Mutations in a minibinder against procollagen-proline 3-dioxygenase

The target is procollagen-proline 3-dioxygenase from Gammaproteobacteria.

Target sequence: MSQTDADNATTLLDSELPYRMLAENFLSPQESAQLLEFADEHSIVGDGYHGNPHPHTPHETFAGYSLDGRQGNTTVAGHLLTLEVMNRARLMVKKHFRLPFLWLEYGHLVVREATGAGAEAEAEEYSHPWHYDNQAGSIKYRSHTAILYLNDGFEGGLTRFKETDFGPFREFTPEAGKLVAFSVAENAHAVSKLRSGRRYVLNMWFSTHWKRWRNNRKIFRPL

Starting binder sequence: MKIKKFKSREDVYKYLKERYPKVTKKEVNDYLDFVKEIKDGEAKDFLSESGFSEEEIKELIKNI

Folding the sequences together gives this model.
Amino acid sequence: MSQTDADNATTLLDSELPYRMLAENFLSPQESAQLLEFADEHSIVGDGYHGNPHPHTPHETFAGYSLDGRQGNTTVAGHLLTLEVMNRARLMVKKHFRLPFLWLEYGHLVVREATGAGAEAEAEEYSHPWHYDNQAGSIKYRSHTAILYLNDGFEGGLTRFKETDFGPFREFTPEAGKLVAFSVAENAHAVSKLRSGRRYVLNMWFSTHWKRWRNNRKIFRPL
Amino acid sequence: MKIKKFKSREDVYKYLKERYPKVTKKEVNDYLDFVKEIKDGEAKDFLSESGFSEEEIKELIKNI
Repeated sequence: MSQTDADNATTLLDSELPYRMLAENFLSPQESAQLLEFADEHSIVGDGYHGNPHPHTPHETFAGYSLDGRQGNTTVAGHLLTLEVMNRARLMVKKHFRLPFLWLEYGHLVVREATGAGAEAEAEEYSHPWHYDNQAGSIKYRSHTAILYLNDGFEGGLTRFKETDFGPFREFTPEAGKLVAFSVAENAHAVSKLRSGRRYVLNMWFSTHWKRWRNNRKIFRPL
Repeated sequence: MKIKKFKSREDVYKYLKERYPKVTKKEVNDYLDFVKEIKDGEAKDFLSESGFSEEEIKELIKNI
């Protein structure tokens, strides 16, 4: 069987709104496995949250590996694969949303593990409450976000998008190698409570603003 | 000899607007101001990473 099947594995699906992109099979199973192994080996508890293992809820442990151009593991195969994957996602998002420019501002491999039990843990609705990715001054230039699922089989941890302020939300089911991308200004989103298992995600934040080109260049330098 | 594509900033705006209908003149001018403010080597890299072809980059640097 030719390499053509692997080259055409990515399937773009029309979003239900013009502000979202959904791509199935964005990663091969081998790429997903390599990134999972890399995340297990190199993630740091509380990474990105000053070492806090519970930045959003006491009922899960948060670990991560920041891709901001300051990491020292630039020759490790898993790091290089992560950079290649983020650039692949950047180009796909740029093309899908018809953007003249798109720069990676920051990437974050994230591992969440459910740890809580009992009535308080069961009553929680969100691992990460409703927010916009550009709602603070330090992140005001973020124009697009991509979320890449590295695994599935965990319970909960679903990405939700508001359809209205008080109405229903749309939920996207995790699937290994699935990429969900969206325009930040139009998409308040949340992560439903992770009930069991481990959730591995590569988060990517992009900007159309020229001030973020140097971030992009710094992060991708090892390539 | 091919017709030069980018003789002015208005040409760059028209080129980008045709492909990206929501782009504004302000955004294009801010982008091009940045190109003029950075060093020549960085400007080539920036334009290439933005998706301009080698021929387009040569014209932009020369005329804009």

However plausible, the structures and binding effects described here are computed, not measured.

(1) Relative to the starting binder, the first parent, I38->D/F46->Y is predicted to destabilize the complex. In the parent, loop residue I38 grazes target W213 and R214, and F46 in helix 3 rests on target W103 and W213. The variant cannot be placed reliably on the target. Added polarity may suit these tryptophans poorly, though either mutation could be responsible, and neither is kept.

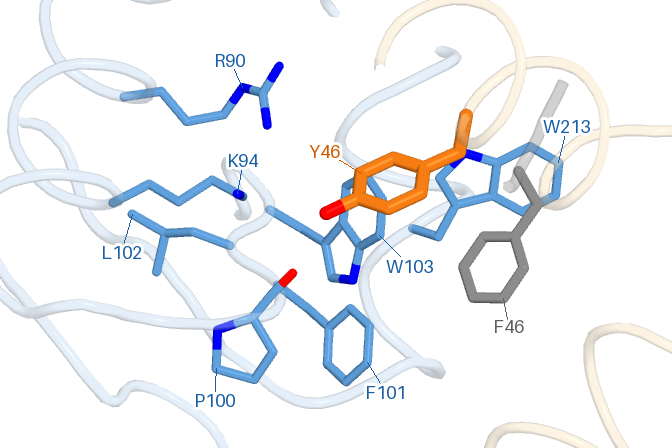
F46->Y overlaid on the parent's pose near target F101, W103 and W213, with the old side chain gray, the new one orange and target residues blue. Here and below, any dashes link polar atoms that lie close in one sampled model; the text counts only contacts that most of the models share.

(2) Y20->F/D45->Y is predicted to destabilize the complex, and the parent stays. The binder's loop residue Y20 lies against target R98, L99 and P100, while D45 in helix 3 forms a salt bridge with target R217. The mutations remove a hydroxyl from the first site and a charge from the second, but without a dependable pose the cause is unresolved.

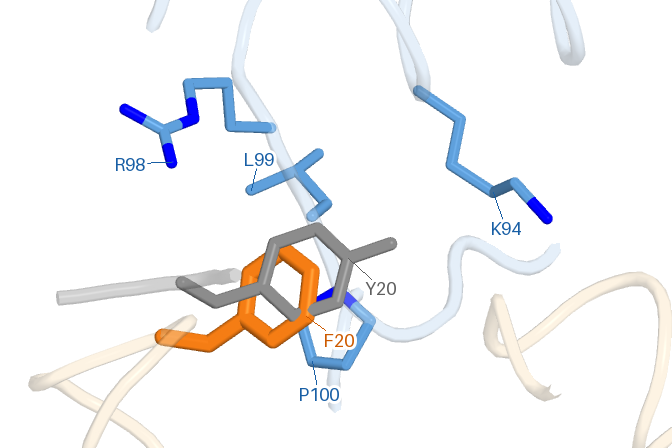
Y20->F beside target R98, L99 and P100.

(3) With Y20->R/K22->F, the prediction is a destabilized complex. Binder K22, also in the loop, has no lasting target contact, whereas arginine at position 20 would bring a positive charge near target R98. Repulsion is plausible, but the variant has no reliable pose to support the idea and is dropped.

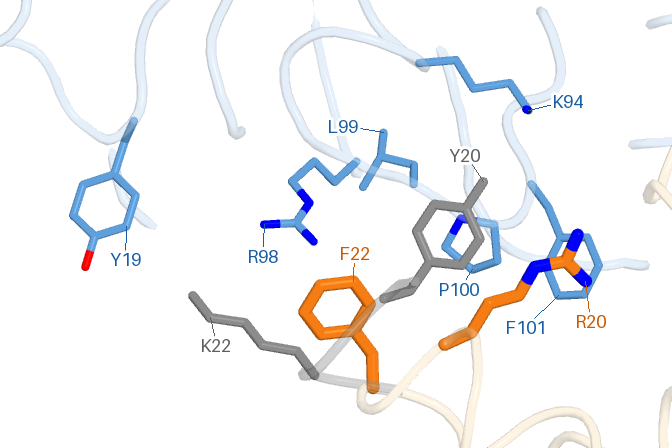
Y20->R/K22->F with target Y19, R98, L99 and P100.

(4) D30->E/S50->A is predicted to stabilize the complex greatly, and becomes the parent. In helix 2, E30 only brushes target H209 and W210, much as D30 brushed W210. In helix 3, A50 keeps the serine's contact with target F101 and adds P100. Elsewhere, binder P21 meets target R98 and binder F46 reaches target F101. Binder E49 trades its hydrogen bond to target W213 for a salt bridge with target R90, and binder D45 stops packing against target R217. Removing a hydroxyl from a nonpolar contact may explain the gain, although the mutations are not tested separately.

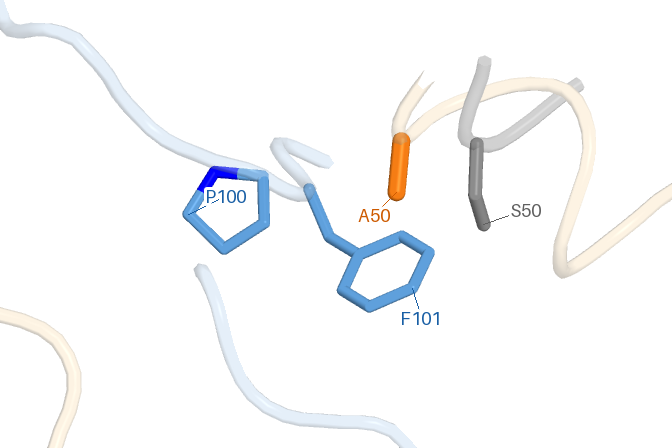
S50->A beside target P100 and F101, with the old binder overlaid on the new pose.

(5) F34->D/E42->M is predicted to destabilize the complex severely and is discarded. Parent F34 in helix 2 packs against target W210 and W213, and E42 lies on target W213 while pairing with target R214 and R217. No trustworthy pose emerges, possibly because the variant gives up both an aromatic contact and an acid that complements the arginines.

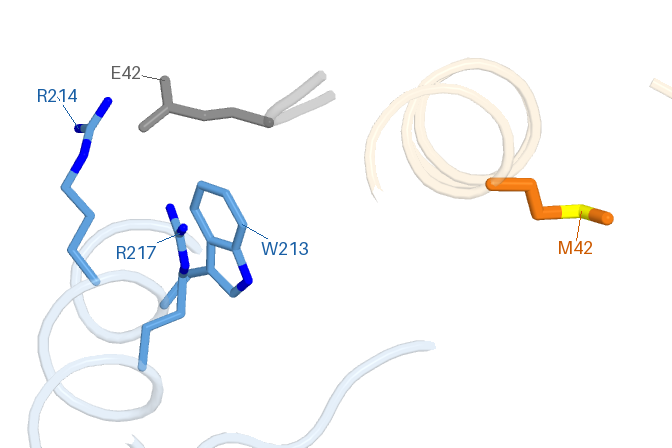
E42->M overlaid on the parent's pose near target W213, R214 and R217.

(6) R19->K/Y20->A leaves predicted stability about the same, so the parent is retained. Either basic residue at position 19 in helix 1 only skims target R98. A20 loses the tyrosine's packing with target R98 but still meets L99 and P100. Binder E49 and A50 lose contact with target F101 and P100, respectively. The ring at position 20 appears dispensable, at least alongside K19.

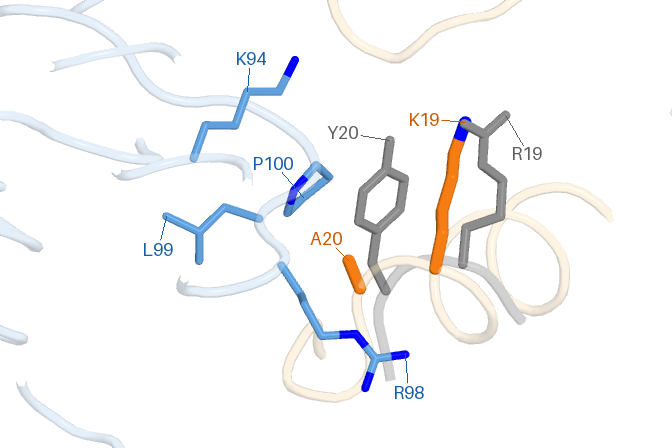
R19->K/Y20->A beside target R98, L99 and P100.

(7) For F46->H/E49->R, a large destabilization is predicted. Parent F46 sits among target F101, W103, W210 and W213. Parent E49 pairs with target R90, makes a backbone hydrogen bond to target K94 and lies against target F101 and W103. Histidine is smaller and more polar than phenylalanine, and arginine could repel R90, so either might account for the lack of a credible pose. The parent stands.

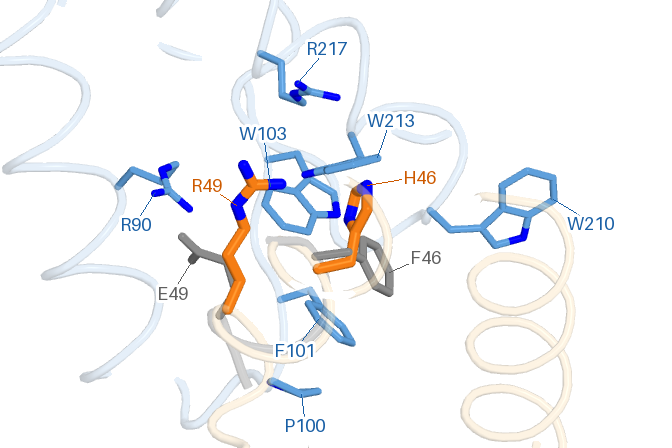
F46->H/E49->R overlaid on the parent's pose near target R90, F101, W103 and W213.

(8) E49->Q/A50->L is predicted to destabilize the complex strongly and is not kept. Q49 preserves the glutamate's contacts, except that the salt bridge to target R90 becomes a hydrogen bond. L50 still touches target P100 and F101, and binder E30 gains packing with target W210. The lost charge or leucine's bulk may matter, but such similar contacts do not explain the size of the effect.

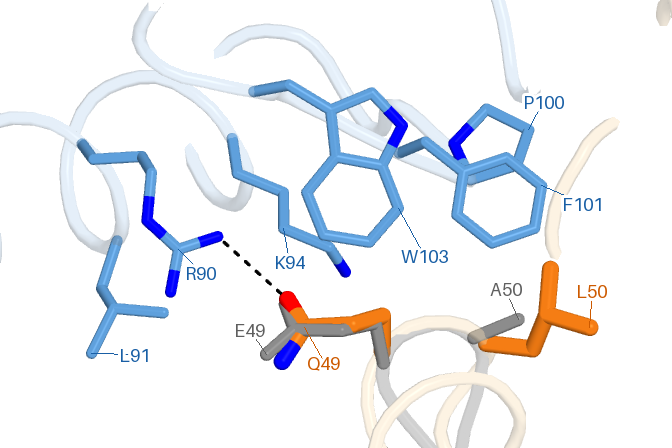
E49->Q/A50->L with target R90, P100, F101 and W103.

(9) The variant K22->W/F46->I is predicted to destabilize the complex markedly. Binder K22 only grazes target Y19, whereas W22 hydrogen-bonds to the backbone of target F97. I46 retains target W103 and W213 but loses F101 and W210. Binder A50 also leaves target F101, gaining a backbone hydrogen bond with target P100. A branched aliphatic side chain may fill this aromatic site less well than a flat ring. Neither mutation is carried forward.

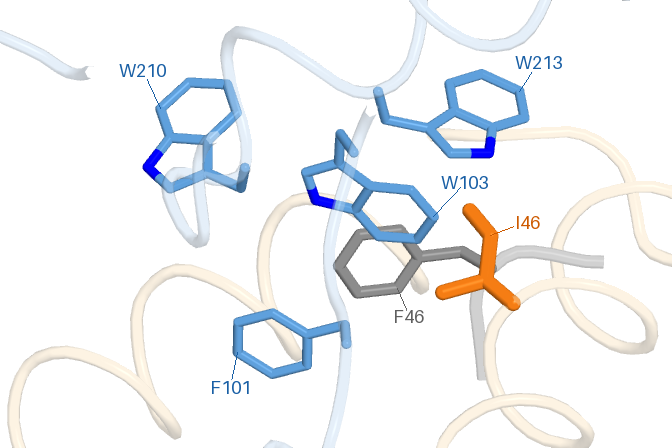
F46->I among target F101, W103, W210 and W213.

(10) E42->Q/F46->W yields a strongly destabilized complex in the prediction, with no reliable pose, and is set aside. Glutamine cannot reproduce the salt bridges from binder E42 to target R214 and R217. Tryptophan keeps binder position 46 aromatic but may be too large for the space among the target's rings.

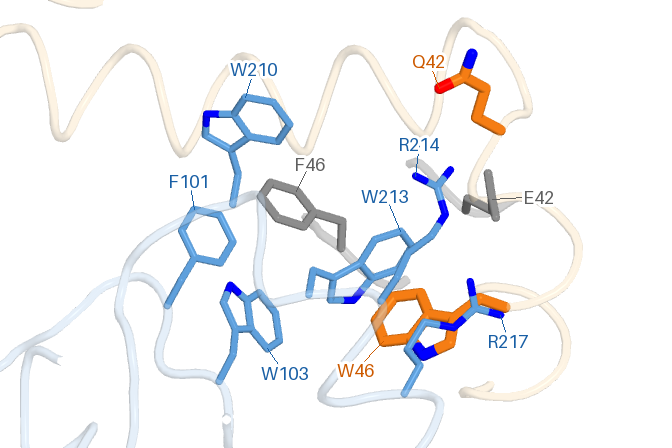
E42->Q/F46->W overlaid on the parent's pose near target W103, W213, R214 and R217.

(11) F46->H/A50->F is predicted to destabilize the complex greatly, leaving the parent unchanged. The variant puts a polar ring among the target's aromatic residues and a bulky one where alanine meets target P100 and F101. Poorer packing and crowding are both possible, but its placement is too uncertain to distinguish them.

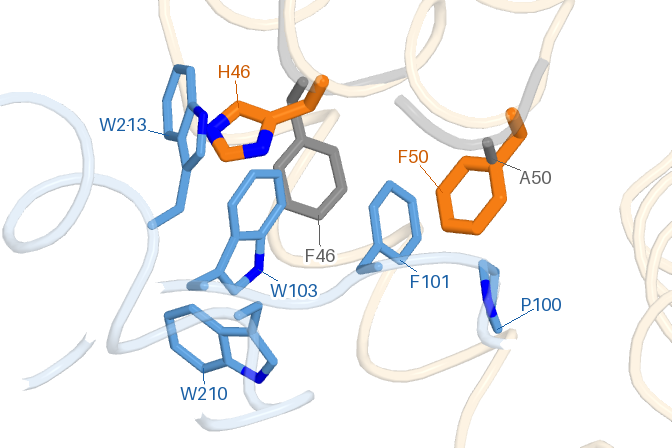
F46->H/A50->F overlaid on the parent's pose near target P100, F101, W103 and W213.

(12) Y31->F/F46->Y is predicted to destabilize the complex sharply and is rejected. F31 in helix 2 keeps the tyrosine's contact with target F101 and adds W103, but Y46 retains only target W103. Binder E42 loses target W213 and R214, binder E49 gains target L91 while losing F101, and binder E30 gains target W210. As in variant 1, a hydroxyl at position 46 may be hard to accommodate, though removing one at position 31 could contribute.

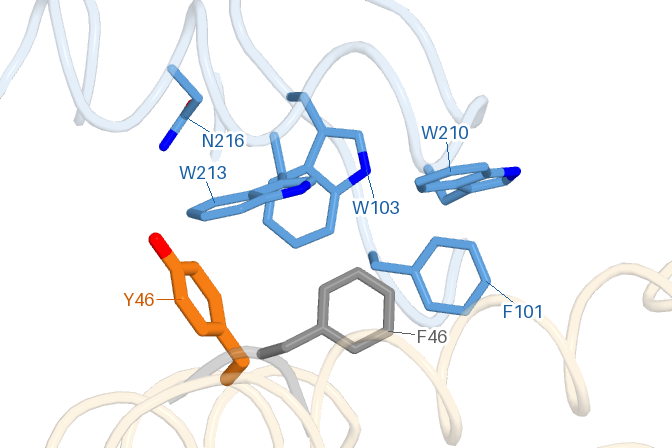
F46->Y with target F101, W103, W210 and W213.

(13) For E42->R/E49->D, the complex is predicted to be heavily destabilized, and the parent is kept. R42 reverses a binder charge facing target R214 and R217, while D49 shortens the acid that reaches target R90. Repulsion at position 42 is a reasonable inference, although no dependable pose is available.

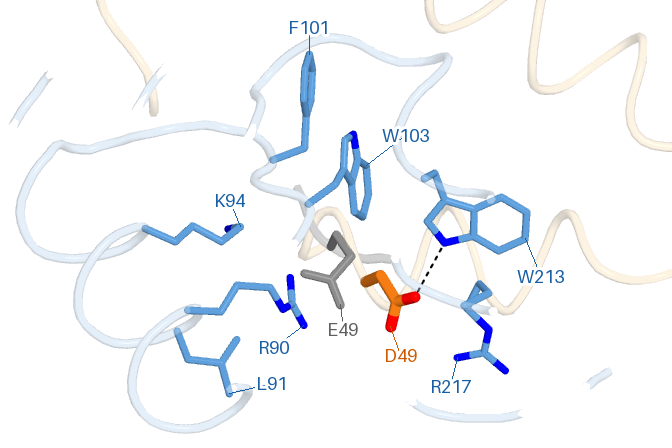
E49->D with target R90, W103, W213 and R217.

(14) R19->E/Y31->E is predicted to destabilize the complex severely and goes no further. Parent R19 has only marginal contact with target R98, whereas Y31 packs against target F101. Replacing that ring with a carboxylate seems the likelier cost, but the variant cannot be positioned with confidence.

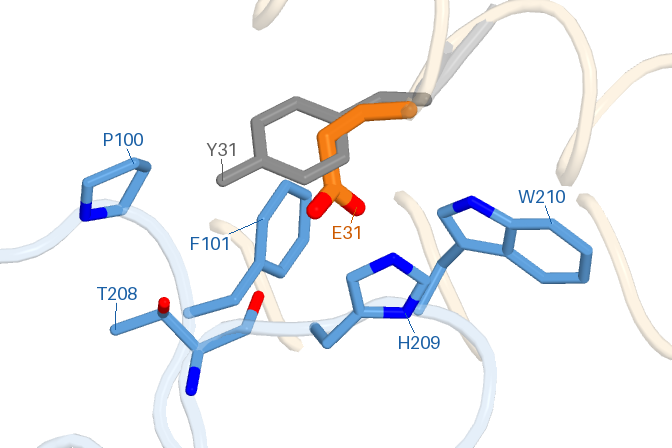
Y31->E overlaid on the parent's pose near target F101, T208, H209 and W210.

(15) E27->Q/E49->D is predicted to stabilize the complex and becomes the parent. E27 in helix 2 has no persistent target contact, whereas neutral Q27 lies against target F101. D49 keeps target W103 but exchanges R90, K94 and F101 for a hydrogen bond to target W213 and a salt bridge with target R217. Binder L16 and V23 gain target F101 and P100, respectively, as binder F46 and A50 lose those same partners, and binder Y31 hydrogen-bonds to target W103. Neutralizing position 27 may help the binder enclose F101, while the shorter acid finds new partners. Neither effect is isolated, but the presence of D49 here points to R42 as the problem in variant 13.

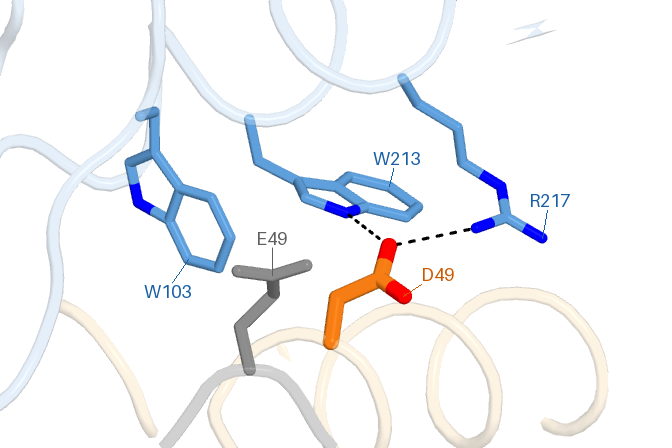
E49->D beside target W103, W213 and R217, with the old binder overlaid on the new pose.

(16) E30->D/D45->L is predicted to leave stability essentially unchanged and is not adopted. Binder position 30 stays at the fringe of target W210, and binder Y31 loses contact with target H209. L45 keeps the aspartate's packing against target W213 and R217 without the salt bridge, which therefore seems replaceable. Tolerance of the original D30 also hints that S50->A matters more in variant 4.

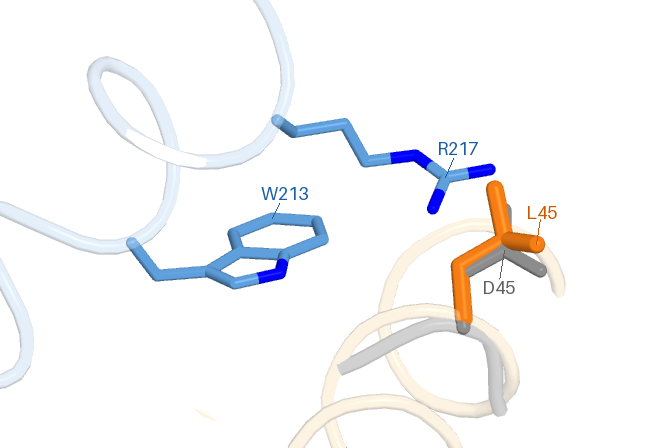
D45->L beside target W213 and R217.

(17) With L16->D/E42->K, strong destabilization is predicted, and the parent remains. L16 in helix 1 makes a nonpolar contact with target F101 that aspartate would suit poorly. Lysine replaces the binder acid that lies on target W213 and pairs with target R214. Either change could explain why no convincing pose is found.

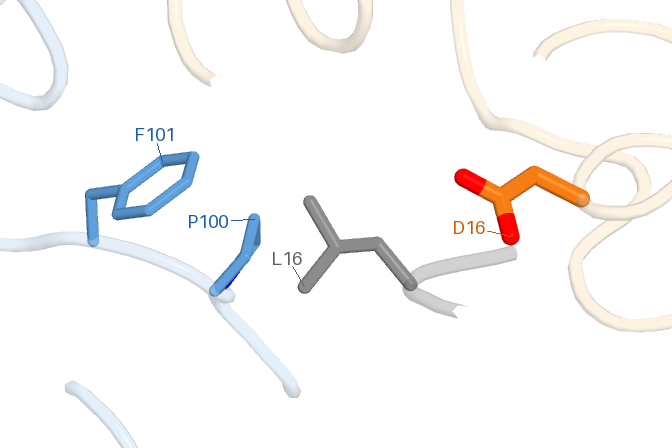
L16->D overlaid on the parent's pose near target P100 and F101.

(18) K22->E/F34->Q is predicted to destabilize the complex greatly and is not retained. Parent F34 spans target W210, W213 and R214, whereas Q34 touches only W210 and hydrogen-bonds to its backbone. Binder position 22 goes from no steady contact to grazing target R98, and binder Y20 gains a hydrogen bond to target K94. Binder L16 and Q27 lose target F101, and binder Y31 loses its hydrogen bond to target W103. The new polar contacts apparently do not make up for the lost packing.

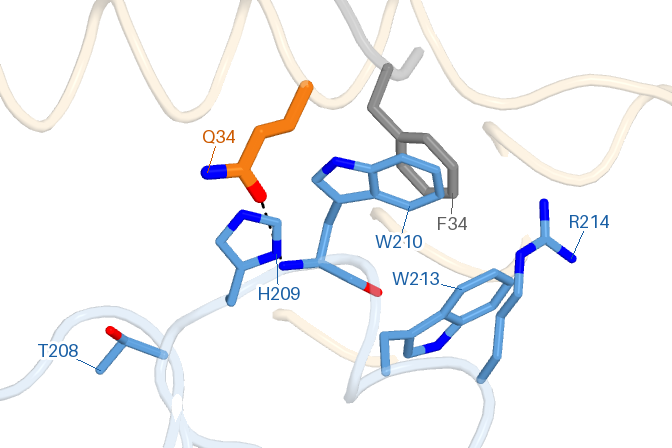
F34->Q with target W210, W213 and R214.

The best design is variant 15, which carries E27->Q/D30->E/E49->D/S50->A. Together, these mutations are predicted to stabilize the complex greatly relative to the start, and the interface is modelled with confidence.

Final binder sequence: MKIKKFKSREDVYKYLKERYPKVTKKQVNEYLDFVKEIKDGEAKDFLSDAGFSEEEIKELIKNI

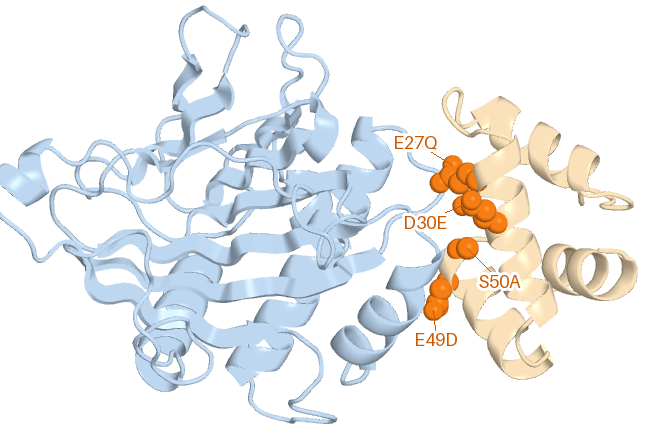
The final complex, with the target pale blue, the binder pale orange and side chains that differ from the start as orange spheres.

The predictions favor a binder that covers the target's aromatic surface of F101, W103, W210 and W213 and offers acids to the neighboring arginines. Because mutations come in pairs, the preferences at single positions are inferences. Phenylalanine is favored at binder positions 34 and 46, both against target W213. Tyrosine suits position 31, where it packs against target F101, H209 and W210 and hydrogen-bonds to target W103 and the T208 backbone. Around target P100 and F101, the favored binder has nonpolar L16 and V23, neutral Q27 and a small alanine at position 50. Glutamate at binder position 42 complements target R214, and aspartate at 49, accompanied by Q27, complements target R217.

Binder positions 19, 20, 30 and 45 appear more permissive, accepting K, A, D and L, respectively, in the pairs tested. The predictions argue against neutral or basic residues at 42 and 49, bulky residues at 50, acids at 16 and 31, polar residues at 34, and Y, H, I or W in place of F46.